# Designing a minibinder for a DUF6907 protein

A tryptophan on a β-strand marks the binding site of this target, a DUF6907 domain-containing protein from Streptomycetaceae. Around it lie loops rich in acidic residues.

Target sequence: MSTERAVTILLGNGETATVPEPAWCTTSHDEQVERLADVLHEGPEIGFTVRTPYGFAESLQAALGQFPFASDPELRVPAVTVLVGDSWERFSPAGVVELADGLVVYAGRLRALGVELAAILAAGR

Starting binder, 65 residues: MSEEEREDLAKYKELKIELFILRIELRDARIRGADSRVIEDLEEQIKRVLRLMAIYQKRLFDYRN

The predicted pose of the binder on its target:
């Protein structure tokens, strides 16, 4: 039988809370959180590393995420969270599959744009 | 809008600016070949800002139910 770990978290008022920690959570919870509602469980992060002329850029950071004590009950349910631009977006399992399928389509469009550029440069125009 | 919501919105906007600045600093540090500890520190700061952005984004949603 699977059991859920517990973690003790320091709150902004100086009190502590002992809360369940899902098995997938890799957050240390070392840092104080202002409110119990702000407790955030995060899984391992994946990212998309993009090579640029001047180095690397990270984009589309994603991880499992959950606010177990949020006022909005939908935020209490674990989701795949993805940083789209500068906004975190939450995805159900079906939603993340749709996102992934869209990224495959986008990749094809980028390749086509690259072919177009190569033709332009070869023409010297 | 309550004072608390205004303060949280302002903090959220500050975090977005901080993220932008940290990304520029990380890029610049990589270009100049900075020590790996400098790079890792910037990466850690970015991760912390991203976590805080998630928290403040959630708070702003909570005000709207």
């Amino acid at each position: 039988m699977s059991t859920e770990r517990a973690v003790t978290i320091l709150l902004g008022n100086g009190e502590t809370a002992t809360v369940p920690e899902p098995a997938w959570c890799t957050t240390s919870h070392d840092e104080q959180v202002e409110r119990l509602a702000d407790v955030l469980h995060e899984g391992p992060e994946i990212g998309f590393t993009v090579r640029t002329p001047y180095g690397f850029a990270e984009s589309l950071q994603a991880a499992l995420g959950q606010f177990p004590f949020a006022s909005d009950p939908e935020l209490r349910v674990p989701a795949v969270t993805v940083l789209v631009g500068d906004s975190w977006e939450r995805f159900s399992p079906a939603g993340v599959v749709e996102l992934a399928d869209g990224l495959v389509v986008y990749a094809g469009r980028l390749r086509a744009l690259g072919v177009e550029l190569a033709a332009i440069l070869a023409a010297g125009r | 809008m309550s004072e608390e919501e205004r303060e949280d919105l302002a903090k959220y906007k500050e975090l977005k600016i901080e993220l932008f600045i940290l990304r520029i600093e990380l890029r610049d540090a990589r270009i100049r070949g900075a020590d790996s500890r400098v790079i890792e520190d910037l990466e850690e700061q970015i991760k912390r800002v991203l976590r805080l952005m998630a928290i403040y984004q959630k708070r702003l949603f909570d005000y709207r139910n």

The binder's second helix lies against that tryptophan, Trp88, while its first helix reaches the target's Arg35, Tyr54 and Asp86. All structures, and all verdicts on whether a change helps binding, are computed rather than measured. Each candidate is made from and compared with the current lead, initially the starting binder.

## 1. Positions 51 and 57

Q: What happens on changing arginine 51 to glutamate and glutamine 57 to aspartate in the binder's second helix?

A: Predicted binding is greatly reduced, and both changes are dropped. Arg51 had formed a salt bridge with target Glu42 and a hydrogen bond with Thr27, while Gln57 bonded to target Ser87 and the Trp88 backbone. The candidate cannot be placed reliably, so its contacts are unknown. Repulsion between the new acids and an acidic site is a plausible cause.

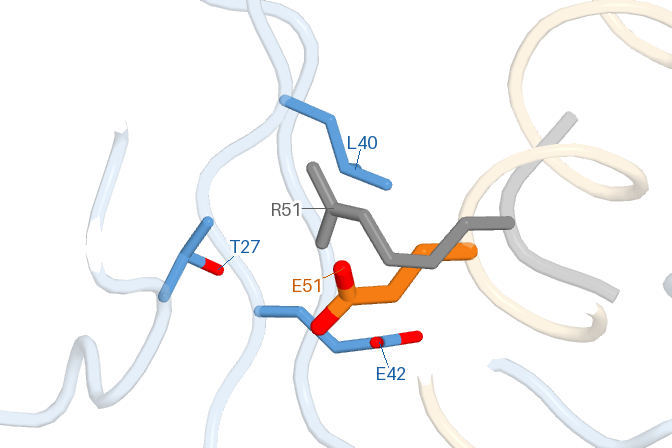
Arginine 51 to glutamate, with the old side chain gray, the new one orange, and target Thr27, Leu40 and Glu42 blue. Only one of the repeated predictions is pictured each time, with dashes for its possible hydrogen bonds; the text counts only contacts that most of the models share.

## 2. Position 58

Q: How does the binder respond to changing lysine 58 to alanine in the same helix?

A: Predicted binding is essentially unchanged, and the current lead stays. On the target, lysine pairs with Asp38, bonds to the Ala37 backbone and touches Phe67 and Leu75. Alanine keeps only the Phe67 contact. A new hydrogen bond from binder Asp62 to target Ser71 may offset some of the loss.

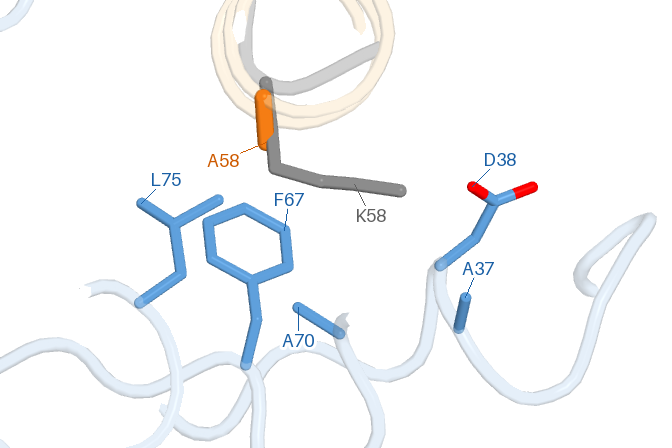
Lysine 58 to alanine beside target Ala37, Asp38, Phe67 and Leu75.

## 3. Position 48

Q: What comes of changing arginine 48 to lysine, earlier in the second helix?

A: Expected affinity stays about level, so the change is not kept. Arginine forms a salt bridge with target Glu31, which lysine scarcely reaches. That pairing appears to contribute little.

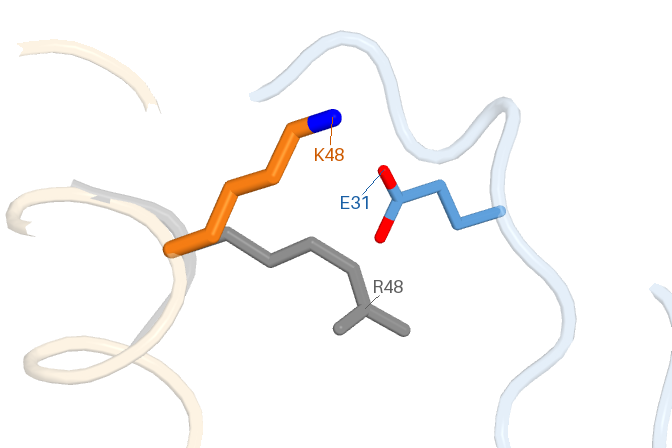
Arginine 48 to lysine near target Glu31.

## 4. Position 62

Q: Near the binder's C-terminus, what is the effect of aspartate 62 to glutamate?

A: Predicted binding is improved, and this candidate becomes the current lead. Aspartate only grazes target Ser71, Asp72 and Leu75. Glutamate hydrogen-bonds to the Ser71 side chain and the backbones of Ser71 and Asp72, and rests against Leu75. Its extra methylene probably brings the same charge within reach of this loop.

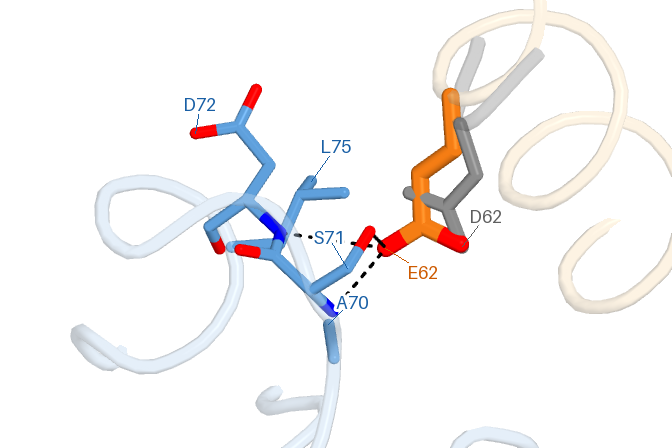
Aspartate 62 to glutamate with target Ala70, Ser71, Asp72 and Leu75.

## 5. Positions 31 and 48

Q: What follows from one change in each binder helix, isoleucine 31 to methionine and arginine 48 to histidine?

A: The pair leaves predicted binding about the same and is set aside. Methionine lies against target Tyr54 as isoleucine did, and histidine replaces the salt bridge to target Glu31 with a hydrogen bond. Both positions keep their partners, which may explain the tolerance.

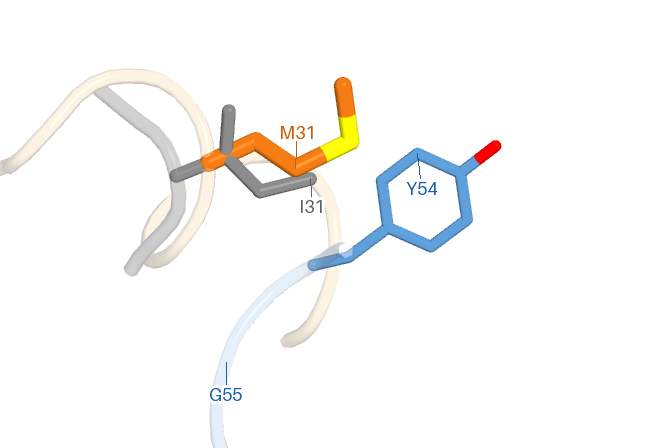
Isoleucine 31 to methionine beside target Tyr54 and Gly55.

## 6. Positions 20 and 58

Q: How does a candidate with phenylalanine 20 to histidine and lysine 58 to arginine fare?

A: These changes are expected to enhance affinity, and both enter the current lead. Arginine keeps lysine's contacts and adds packing against target Ala37, perhaps through its broad, flat guanidinium group. Neither residue at position 20, in the first helix, touches the target steadily, and binder Lys16 loses its salt bridge to target Asp86. The contacts point toward arginine, but neither change is tested alone.

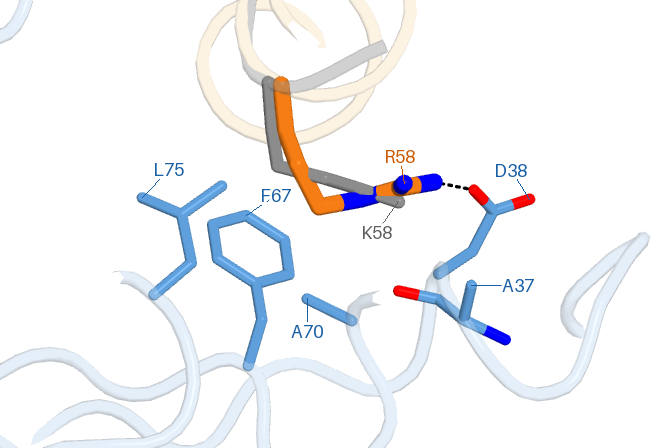
Lysine 58 to arginine among target Ala37, Asp38, Phe67 and Leu75.

## 7. Position 58

Q: What does changing arginine 58 to leucine do to the binder?

A: It is expected to reduce affinity sharply, so arginine stays. Leucine touches only target Phe67, giving up Ala37, Asp38 and Leu75. Binder Glu62 also loses its bond to the target's Ser71 backbone, and binder Glu4 and Asp8 part from target Arg35. Since alanine was tolerated here in the starting design, these wider shifts may matter more than the missing charge alone.

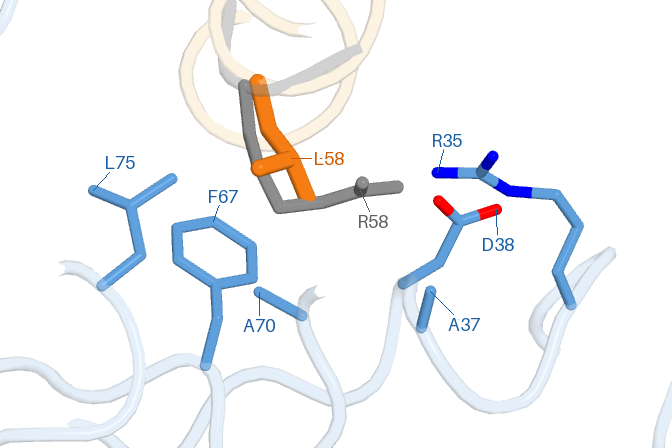
Arginine 58 to leucine with target Arg35, Ala37, Asp38, Phe67 and Leu75.

## 8. Position 3

Q: At the start of the binder's first helix, what results from glutamate 3 to proline?

A: Predicted binding is practically unchanged, and proline is not adopted. Neither residue has a lasting target contact, although binder Lys16 regains its salt bridge to target Asp86. Proline is often tolerated in a helix's first turn.

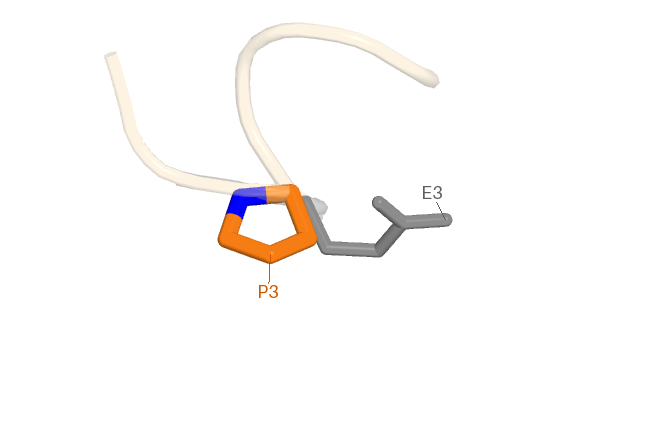
Glutamate 3 to proline, with no target residue near enough to draw.

## 9. Positions 12 and 59

Q: What if the binder combines tyrosine 12 to tryptophan with arginine 59 to glutamine?

A: Predicted binding is greatly reduced, and the current lead stands. Tyr12, in the first helix, only brushed target Asp86 and Ser87. Arg59, in the second, formed salt bridges with target Glu34 and Asp38. No dependable pose emerges for the candidate. Losing those bridges is a likely cause, though tryptophan's bulk could also contribute.

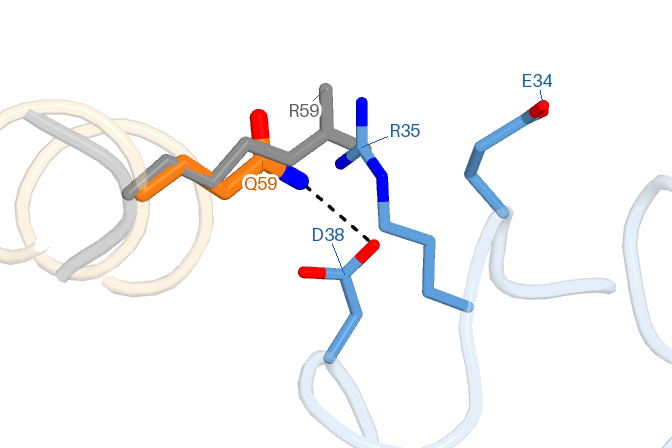
Arginine 59 to glutamine near target Glu34, Arg35 and Asp38.

## 10. Positions 51 and 58

Q: How does the second helix take arginine 51 to tryptophan together with arginine 58 to tryptophan?

A: Expected affinity falls steeply, and neither is kept. Position 51 extends its contacts from target Glu42 to Glu31, Val33 and Leu40 as well. Binder Trp58 meets target Phe67, Leu75 and Arg90 but lacks arginine's bonds to Ala37 and Asp38. Large rings may fit this polar surface poorly, though the effect cannot be assigned to either one.

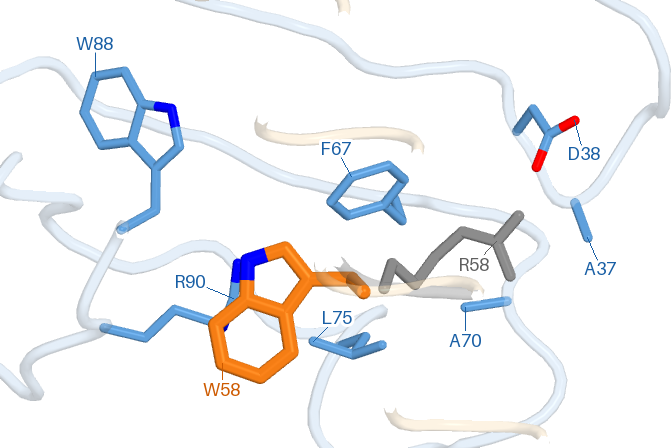
Arginine 58 to tryptophan with target Ala37, Asp38, Phe67, Leu75 and Arg90.

## 11. Positions 55 and 63

Q: What is the outcome of isoleucine 55 to leucine and tyrosine 63 to glutamine, also in the second helix?

A: Predicted binding is much reduced, so both are discarded. Leucine sits against target Asp38 just as isoleucine did, and position 63 loses only a glancing contact with target Arg35. Elsewhere, salt bridges from binder Asp8 and Arg30 to target Arg35 and Glu58, respectively, disappear. The local contacts do not explain so large a drop.

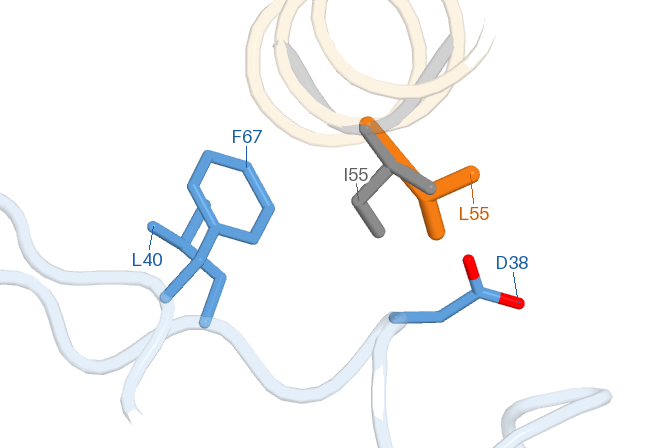
Isoleucine 55 to leucine beside target Asp38, Leu40 and Phe67.

## 12. Positions 19 and 36

Q: What happens with leucine 19 to phenylalanine in the first helix and serine 36 to proline in the second?

A: Predicted binding is improved, making this the current lead. Leucine hardly reached target Asp86, whereas phenylalanine lies against both Leu83 and Asp86. Binder Lys16 and His20 gain a salt bridge and a hydrogen bond, respectively, to that aspartate. Position 36 stays off the interface, where proline might steady the start of its helix. Either change could contribute.

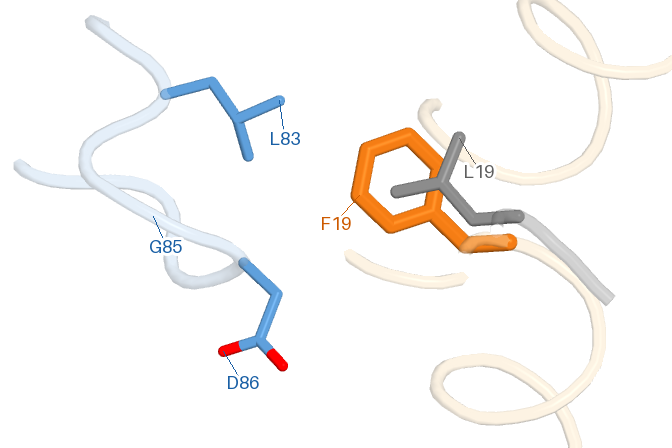
Leucine 19 to phenylalanine with target Leu83, Gly85 and Asp86.

## 13. Positions 31 and 51

Q: How does a binder with isoleucine 31 to methionine and arginine 51 to histidine compare?

A: With predicted binding about unchanged, the current lead remains. Methionine again contacts target Tyr54. Histidine gives up arginine's salt bridge to target Glu31, but keeps contact with Glu42, hydrogen-bonds to it and touches Leu40. The exchange looks roughly even.

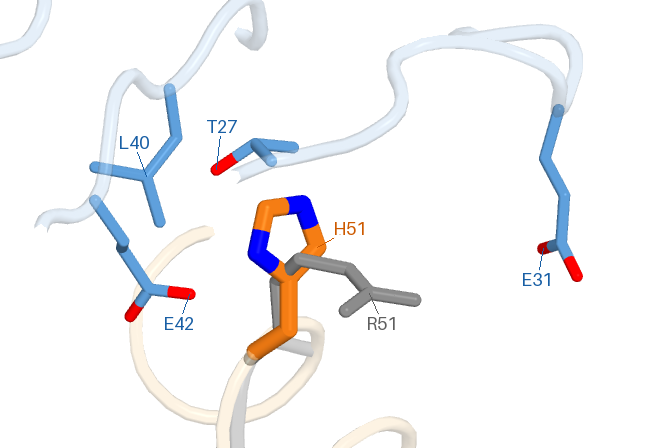
Arginine 51 to histidine among target Thr27, Glu31, Leu40 and Glu42.

## 14. Position 61

Q: Late in the second helix, what does phenylalanine 61 to tyrosine do?

A: Expected affinity is much the same, and phenylalanine stays. Both rings rest on target Asp72 and Leu75, and tyrosine adds a hydrogen bond to Asp72. That bond may merely replace ones made with water.

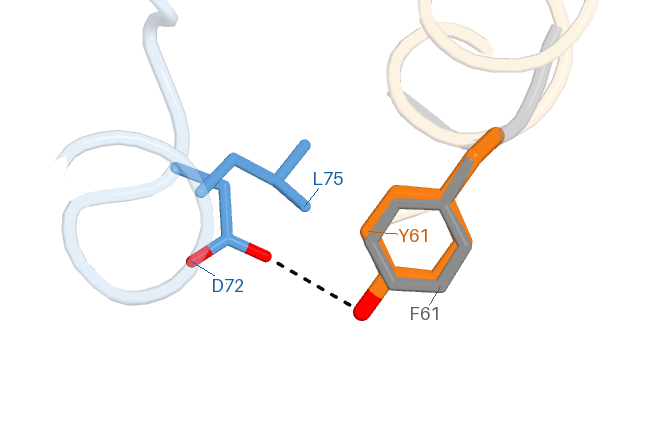
Phenylalanine 61 to tyrosine beside target Asp72 and Leu75.

## 15. Positions 38 and 51

Q: What comes of pairing valine 38 to isoleucine with arginine 51 to histidine in the second helix?

A: Predicted binding is effectively unchanged, and neither change is carried forward. Binder position 38 makes no stable target contact with either side chain. Histidine again trades the salt bridge with target Glu31 for contact with Leu40 and a hydrogen bond to Glu42.

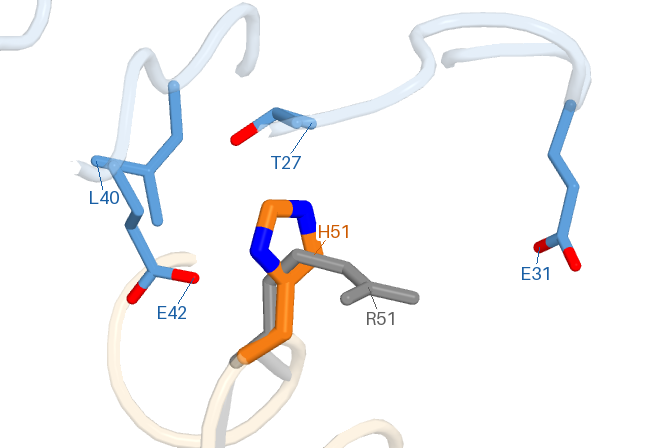
Arginine 51 to histidine near target Thr27, Glu31, Leu40 and Glu42.

## 16. Positions 3 and 51

Q: What if the binder carries glutamate 3 to proline and arginine 51 to histidine?

A: Modelled affinity holds roughly steady, so the current lead is retained. Position 3 remains clear of the target, and histidine repeats its contacts with target Leu40 and Glu42. Its tolerance alongside different changes suggests that position 51 does not require arginine.

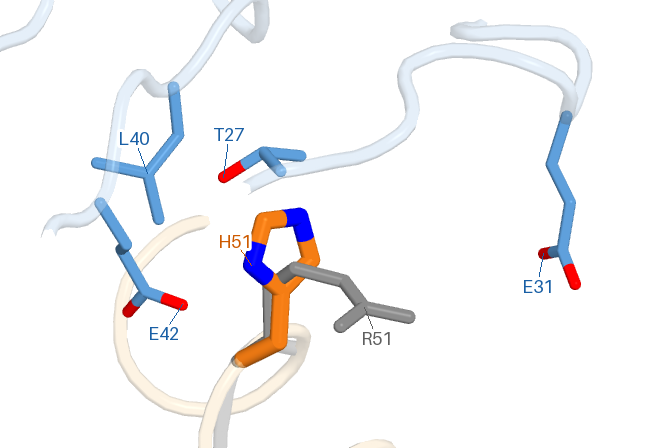
Arginine 51 to histidine with target Thr27, Glu31, Leu40 and Glu42.

## 17. Positions 57 and 62

Q: How do glutamine 57 to asparagine and glutamate 62 to histidine affect the binder?

A: They are expected to reduce affinity greatly and are dropped. The shorter asparagine still bonds to the backbone of target Trp88 but no longer packs against that residue. Histidine hydrogen-bonds to target Ser71 and Asp72, yet loses glutamate's bonds to their backbones and its close fit against Ala70, Ser71, Asp72 and Leu75. Either loss, or both, may be responsible.

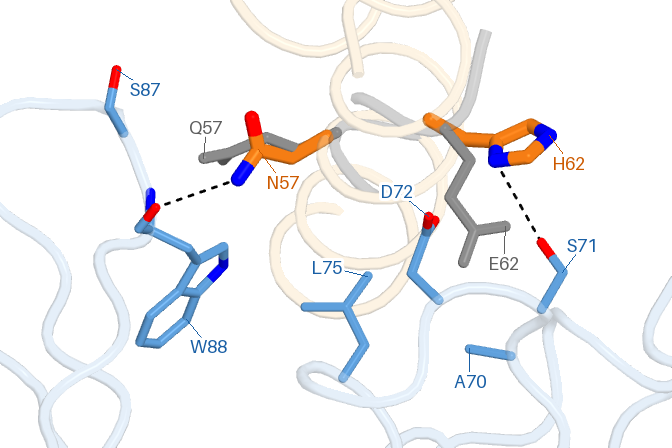
Glutamate 62 to histidine and glutamine 57 to asparagine, with target Ser71, Asp72, Leu75 and Trp88.

## What this target wants

The best design overall is candidate 12, whose predicted binding is greatly improved over the start. It carries leucine 19 to phenylalanine, phenylalanine 20 to histidine, serine 36 to proline, lysine 58 to arginine and aspartate 62 to glutamate.

Final sequence: MSEEEREDLAKYKELKIEFHILRIELRDARIRGADPRVIEDLEEQIKRVLRLMAIYQRRLFEYRN

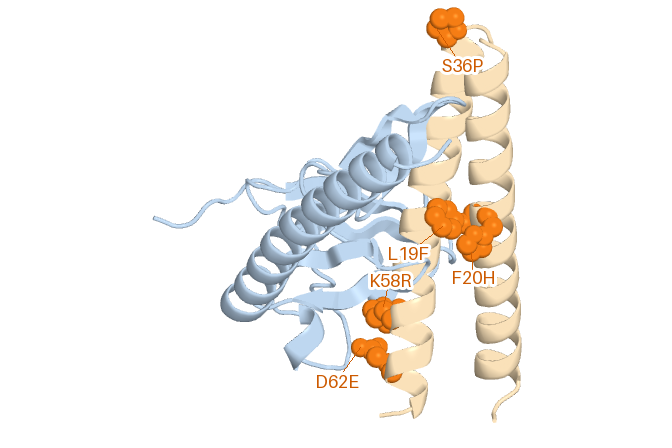
The final complex, with the target pale blue, the binder pale orange and side chains that differ from the start as orange spheres.

The predictions favor an interface carried mainly by the binder's second helix. The clearest preference is glutamate at 62, long enough to reach the backbone of target Ser71 and Asp72. Arginine at 58 suits a spot where target Asp38 adjoins nonpolar Phe67 and Leu75. Paired changes offer less direct support for arginine at 59 facing target Glu34 and Asp38, glutamine at 57 against target Trp88, and first-helix Phe19 and His20 around target Asp86.

There is more freedom elsewhere in the binder: methionine at 31, lysine or histidine at 48, histidine at 51 and tyrosine at 61 all appear tolerated. The predictions disfavor leucine at 58 and several combinations: acids at 51 and 57, tryptophans at 51 and 58, Trp12 with Gln59, Leu55 with Gln63, and Asn57 with His62. Above all, they favor long side chains that both hydrogen-bond to the target's backbone and pack against its surface.